Scientist: The binder covers a largely helical surface of durum wheat kinesin light chain, where nonpolar side chains lie among lysines and arginines.

The target is: MMFHSTELMNLKQLDEAENLRRKILHIMELSKGWDSFGTTMAAVQLSVTVVTLGKLRESEELLQRCLAVRKKILSEDHIQVASILVYLAKLSLLRIISDIKVNNDLCRSHLVRGKRLVNDSIRIAEKILNPLREDQKKPKNAFGIELERRIAATGILVCFPPTHKGIYLPLICS

The starting minibinder is: MRKEKREKLLEFFKKNGFNSKESLDEIEEIVEKFPDDLLDEVIDLIEQYKEIADRASFYIKELAEFD

Predicted complex (target, then binder):
């Protein structure tokens, strides 16, 4: 009984969050255009909510739209492109689990796609985190040294509360 | 071990299963009947995903603090 009551309250809160985030996306599309970075941020937040509600197809449509826009306005090797690839990789994993009852071949296609998405994300992350592999001519700056130290010391800080510095990555943190 | 891998799969699905309407019994049945030939590959992918997801989140947070 308690599980059912808690589940219903969580689903109602998620439905309300979906409605709000859909309105925010529409407002951003009208005010900033569908192809602005800010609009992609609104679309990502909606995609996280609809994934939580099990709407995996709609989440993928939103994320593929975000990917195309971010590749165009930033670059294929940008960390904000890689973050979309990570969201899409999680989606591929969820589709494997949800589709296993339907078709083993469909699950294989999700697996192949998920592997590609993860590999592309790793490629981008390695270019950003290991710049000295490309060229050993410059000494590490203070930013690079501090980043490597934090990765080594705190590598579990995925869900750090945003109250102080304001970064929020809900799909990775949840 | 196949038992350990099924436990990892169950843990992953339970974390994301609160994001769906499936009951715990349905999730446990899916994991128990998960095809052996896919299990190894899916677990490898889950572990790679978790590693890159953790690194990407950490890096984005650090960049924002330096801006």
């Amino acid at each position: 009984m308690m599980f059912h009551s808690t589940e219903l309250m969580n689903l109602k809160q998620l439905d309300e969050a979906e409605n709000l985030r859909r309105k925010i996306l529409h407002i951003m599309e009208l005010s900033k255009g569908w192809d602005s970075f800010g609009t992609t941020m609104a679309a990502v937040q909606l995609s996280v909510t609809v994934v939580t509600l099990g709407k995996l197809r709609e989440s993928e449509e939103l994320l593929q739209r975000c990917l195309a826009v971010r590749k165009k306005i930033l670059s294929e090797d940008h960390i904000q492109v890689a973050s979309i690839l990570v969201y899409l990789a999680k989606l591929s994993l969820l589709r494997i689990i949800s589709d296993i009852k339907v078709n083993n071949d469909l699950c294989r296609s999700h697996l192949v796609r998920g592997k590609r998405l993860v590999n592309d994300s790793i490629r981008i992350a390695e270019k950003i985190l290991n710049p000295l592999r490309e060229d050993q001519k410059k000494p590490k700056n203070a930013f690079g040294i501090e980043l490597e130290r934090r990765i080594a010391a705190t590598g579990i800080l995925v869900c750090f509360p945003p109250t102080h510095k304001g970064i929020y990555l809900p799909l990775i943190c949840s | 071990m196949r038992k350990e891998k099924r436990e990892k799969l169950l843990e992953f699905f339970k974390k994301n299963g609160f994001n769906s309407k499936e009951s715990l019994d349905e999730i446990e049945e899916i994991v128990e009947k998960f095809p052996d030939d896919l299990l190894d590959e899916v677990i490898d992918l889950i572990e790679q995903y978790k590693e890159i997801a953790d690194r990407a989140s950490f890096y984005i947070k650090e960049l924002a603090e330096f801006d």

Colleague: Every structure and outcome here is a computed view of that interface, with no laboratory measurement behind it.

Scientist: The first step is F12I, in helix 1, where binder Phe12 rests on target Leu93.

Colleague: It scores far below the start, and no reliable pose emerges. Isoleucine may lack the ring's reach.

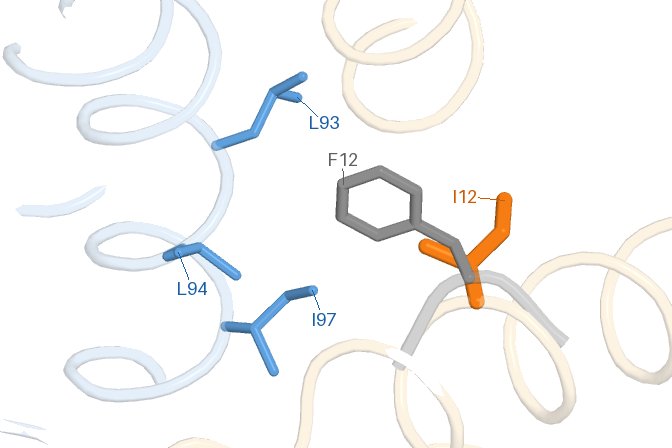
F12I on the earlier pose, with the old side chain gray, the new orange, and target Leu93, Leu94 and Ile97 blue. The close-ups each come from a single predicted structure, whose polar contacts are dashed; the text counts only contacts that most of the models share.

Scientist: What about L63F, in helix 3? Binder Leu63 touches target Phe143.

Colleague: The modelled interaction gets stronger, and L63F is kept. Phe63 finds no stable partner, but the binder shifts and its Phe18 meets target Leu56, so the benefit may be indirect.

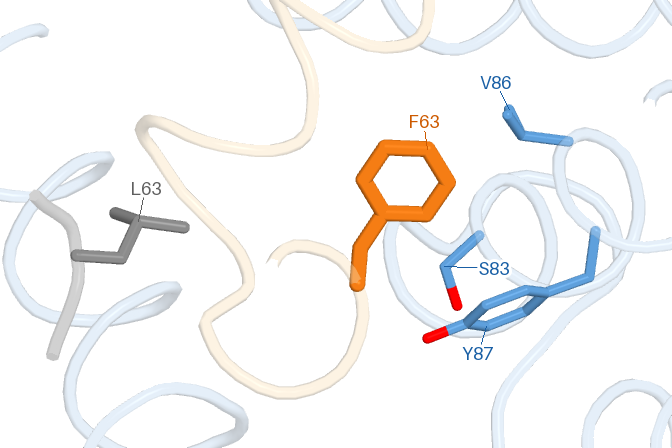
L63F in the new pose, with target Ser83, Val86 and Tyr87.

Scientist: In the same helix, binder Ala53 grazes target Val86. How does A53I fare?

Colleague: It scores below the best design so far. Ile53 holds no lasting contact, and binder Ile52 loses target Ser121. The added bulk may displace the helix.

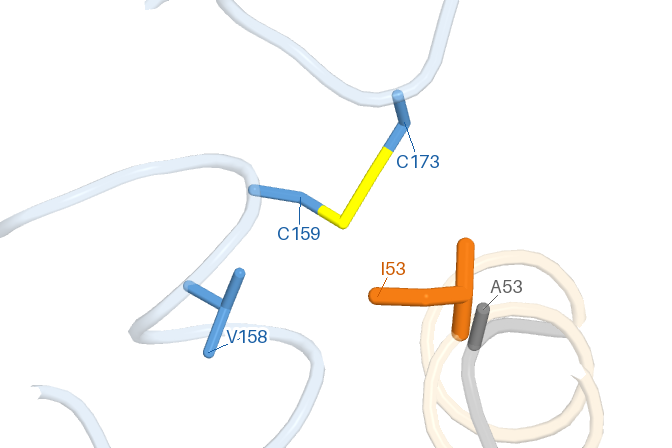
A53I in the new pose, with target Val158, Cys159 and Cys173.

Scientist: And Q48D? Binder Gln48 brushes target Val118 and Asn119.

Colleague: It scores about level and isn't kept. Asp48 still skims Val118, suggesting a peripheral position.

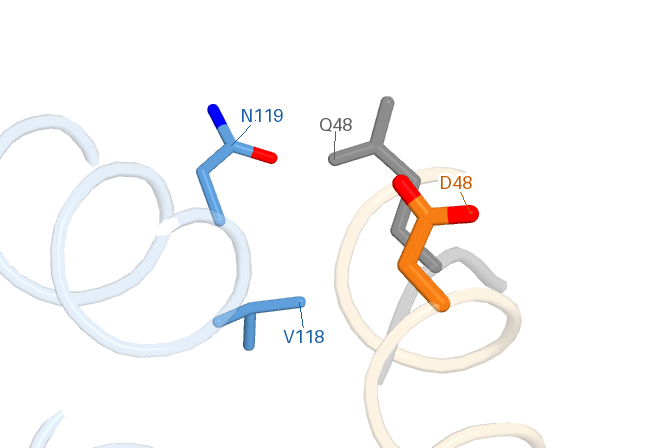
Q48D beside target Val118 and Asn119.

Scientist: Next come I52N and Y59R. In helix 3, Ile52 contacts target Val86, Ser121 and Ile122, and Tyr59 contacts target Leu129.

Colleague: The modelled interaction gets much weaker. Asn52 hydrogen-bonds to Ser121 and retains Ile122 but loses Val86, while Arg59 has no consistent partner. Polar groups probably suit these greasy patches poorly, though neither edit is isolated.

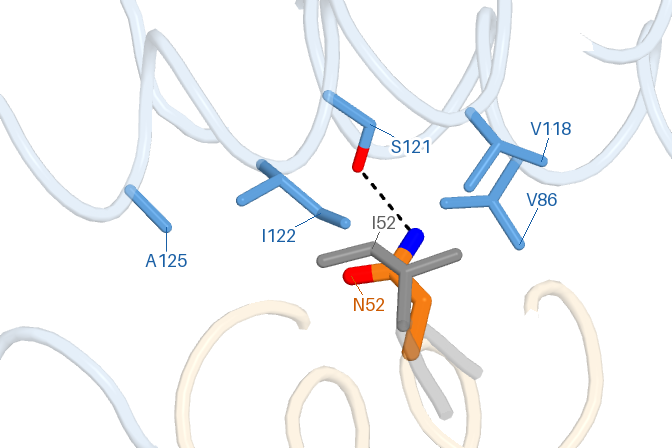
I52N among target Val86, Ser121 and Ile122.

Scientist: What of L9Y with E41D? Leu9, in helix 1, lies against target Ile97. Glu41, in helix 3, forms salt bridges with target Arg108 and Lys115 and touches Leu111.

Colleague: Together they score far below the best design so far, with no dependable placement. Aspartate may be too short for the bridges, or tyrosine too bulky.

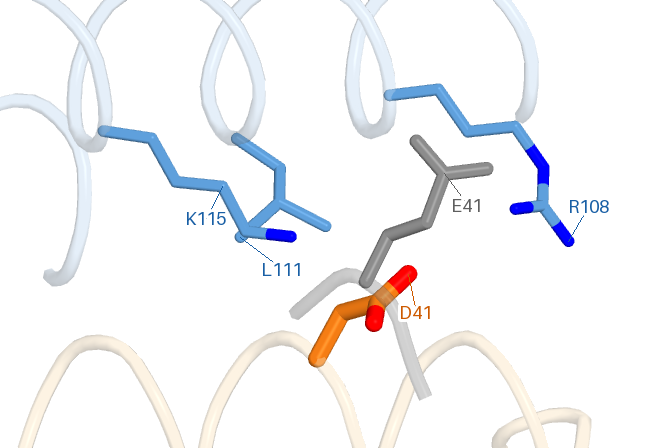
E41D with target Arg108, Leu111 and Lys115.

Scientist: L38F and I52P both fall in helix 3. Leu38 leans on target Arg108, and Ile52 on target Val86, Ser121 and Ile122.

Colleague: This pair scores far lower, and its pose is uncertain. Proline disrupts helical hydrogen bonding, making it a likely cause, but the phenylalanine could contribute.

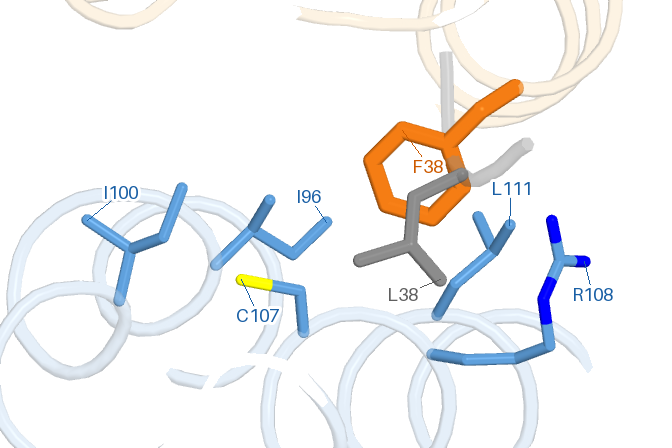
L38F near target Ile96, Ile100 and Arg108.

Scientist: How about E62D? Binder Glu62, late in helix 3, currently has no settled contact.

Colleague: The predicted interaction is essentially unchanged, so Glu62 stays. In a shifted pose, Asp62 forms a salt bridge with target Arg70 and a backbone hydrogen bond with Tyr87. New polar contacts may only repay the cost of shedding water.

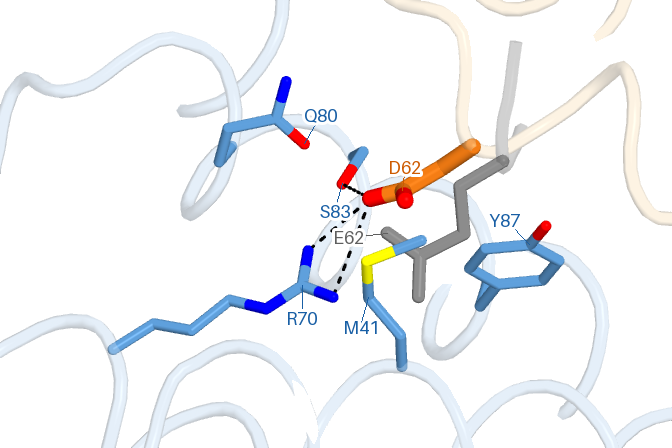
E62D in the new pose, with target Arg70 and Tyr87.

Scientist: Binder Ile46, in helix 3, sits against target Leu93. What does I46W do?

Colleague: The modelled interaction becomes far weaker. Trp46 still reaches Leu93, but the binder moves. The contacts don't explain the drop, though crowding is plausible.

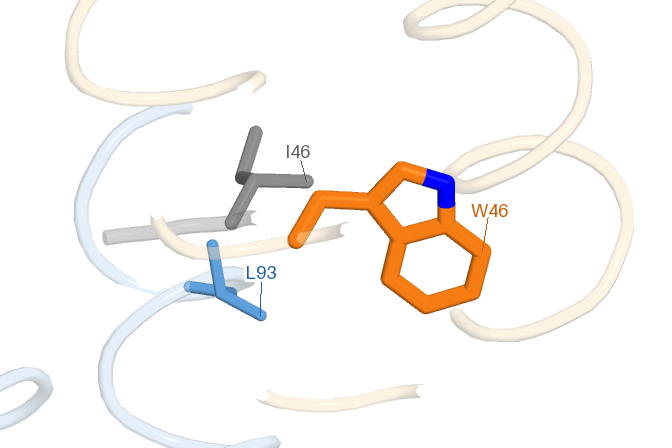
I46W beside target Leu93.

Scientist: Then V42T with Y59L, in that helix too. Val42 touches target Ile96, and Tyr59 target Leu129.

Colleague: They score above the best design so far, and both carry forward. Thr42 only grazes target Leu93, Ile96 and Leu111, while Leu59 nestles against Ile79, Ala125, Ile128 and Leu129. Binder Arg55 also gains Ala125 and Leu129. Leucine may fit this nonpolar patch better, but the credit can't be divided.

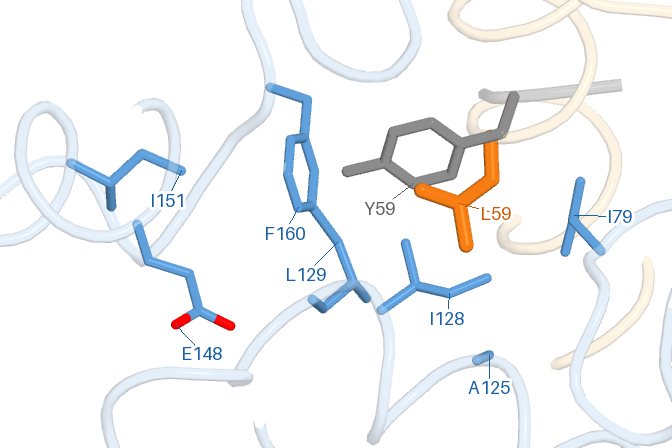
Y59L among target Ile79, Ala125, Ile128 and Leu129.

Scientist: Back to binder Phe12, on target Leu93. What about F12Q?

Colleague: The modelled interaction weakens. Gln12 makes no persistent contact, and binder Asn16 loses its hydrogen bond to target Lys90. Taken with F12I, this suggests the ring helps seat helix 1.

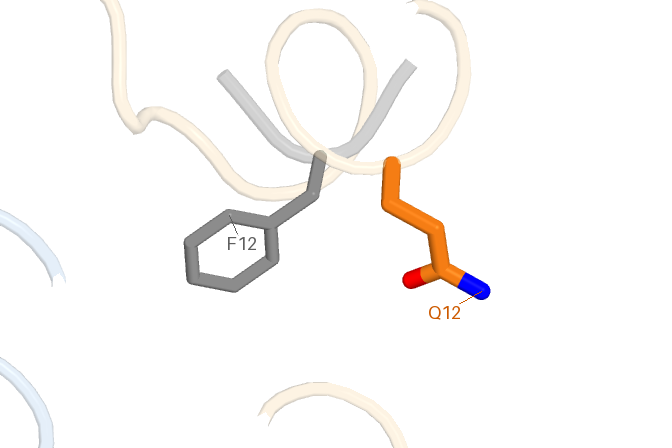
F12Q in the new pose, with no target residue close enough to draw.

Scientist: And Y49F with F66K? In helix 3, Tyr49 covers target Val86, Lys90 and Leu93, while Phe66 now lacks a regular partner.

Colleague: They score far below the best design so far. Phe49 keeps those contacts and adds target Ala89 and Val118, but binder Leu45, Ile52 and Arg55 lose some packing. Either the missing hydroxyl or the new charge could matter; the contacts don't settle it.

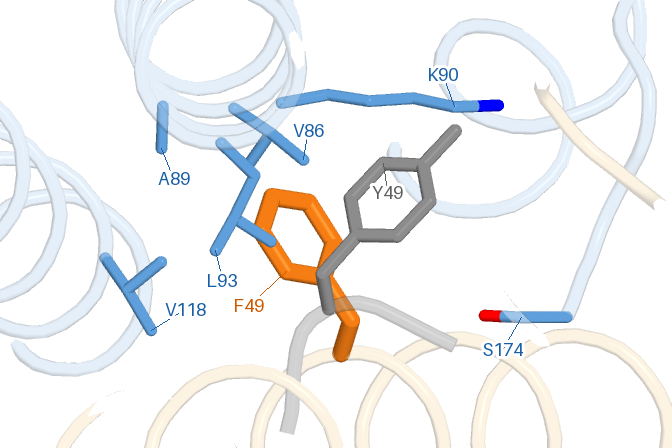
Y49F with target Val86, Ala89, Lys90, Leu93 and Val118.

Scientist: Next are L45D and I46T. Binder Leu45 sits among target Leu93, Leu111, Gly114, Lys115 and Val118, and neighboring Ile46 shares Leu93.

Colleague: The design scores far lower, with no trustworthy pose. Burying aspartate's charge is probably costly, although threonine also removes nonpolar surface.

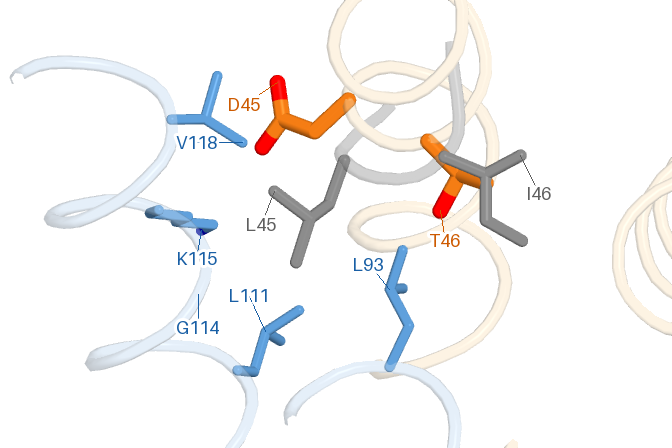
L45D and I46T on the earlier pose, with target Leu93, Leu111 and Val118.

Scientist: What happens with F13I? In helix 1, Phe13 contacts target Leu93, Leu94 and Ile97.

Colleague: The modelled interaction strengthens, so the edit stays. Ile13 keeps only Ile97, while binder Phe12 gains Ile97 and Leu38 gains target Asn104. Some packing is lost elsewhere, but the smaller side chain may let the helices settle better.

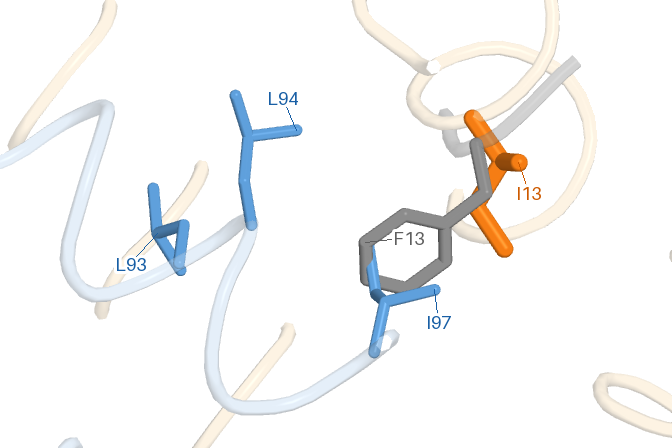
F13I beside target Leu93, Leu94 and Ile97.

Scientist: And K21W with I46F? Lys21, in a binder loop, brushes target Leu53, and Ile46 rests on target Leu93.

Colleague: The predicted interaction gets much weaker. Trp21 reaches target Gly54, Leu56 and Leu94, and Phe46 touches Leu93 and Ile97, both of which binder Phe12 loses. Crowding at position 46 would fit I46W too, but Trp21 may share the blame.

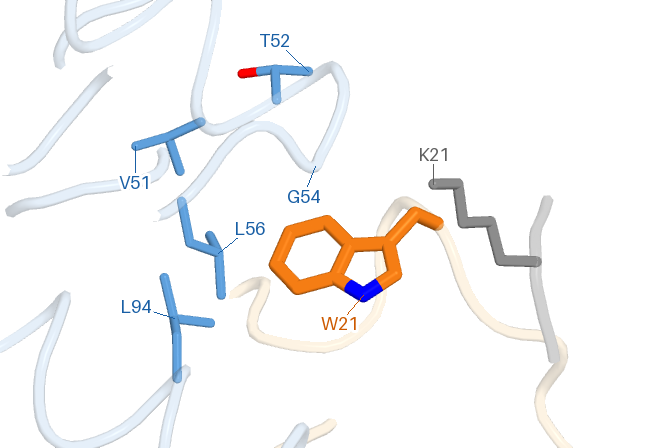
K21W in the new pose, with target Gly54, Leu56 and Leu94.

Scientist: Which design is best overall?

Colleague: The one carrying F13I, V42T, Y59L and L63F. It scores far above the start, with a confidently predicted interface.

Its sequence is: MRKEKREKLLEFIKKNGFNSKESLDEIEEIVEKFPDDLLDETIDLIEQYKEIADRASFLIKEFAEFD

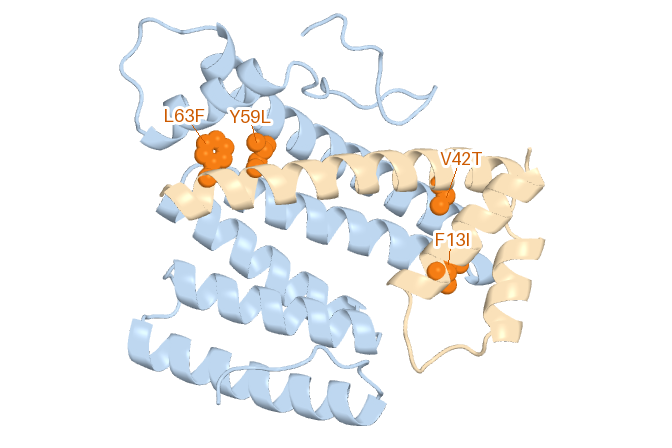
The final complex, with the target pale blue, the binder pale orange and the changed side chains as orange spheres.

Scientist: So what does this target want?

Colleague: The predictions favor nonpolar side chains of carefully matched size. Binder Phe12, Leu45, Ile46 and Tyr49 surround target Leu93, Ile13 meets target Ile97, and Ile52 covers target Val86 and Ile122. Farther along, binder Leu59 and Phe63 share target Ile79, with Phe63 now also reaching Ile128 and Phe143. Binder Asp37 and Glu41 offer negative charge to target Arg108, Glu41 also bridges Lys115, and binder Asn16 hydrogen-bonds to target Lys90.

Single edits favor phenylalanine at binder positions 12 and 63 and isoleucine at 13, and argue against extra bulk at 46 or 53. Paired edits suggest, less firmly, choosing threonine at 42 with leucine at 59, keeping Glu41 and Tyr49, and avoiding charge at 45 or 59 and asparagine or proline at 52.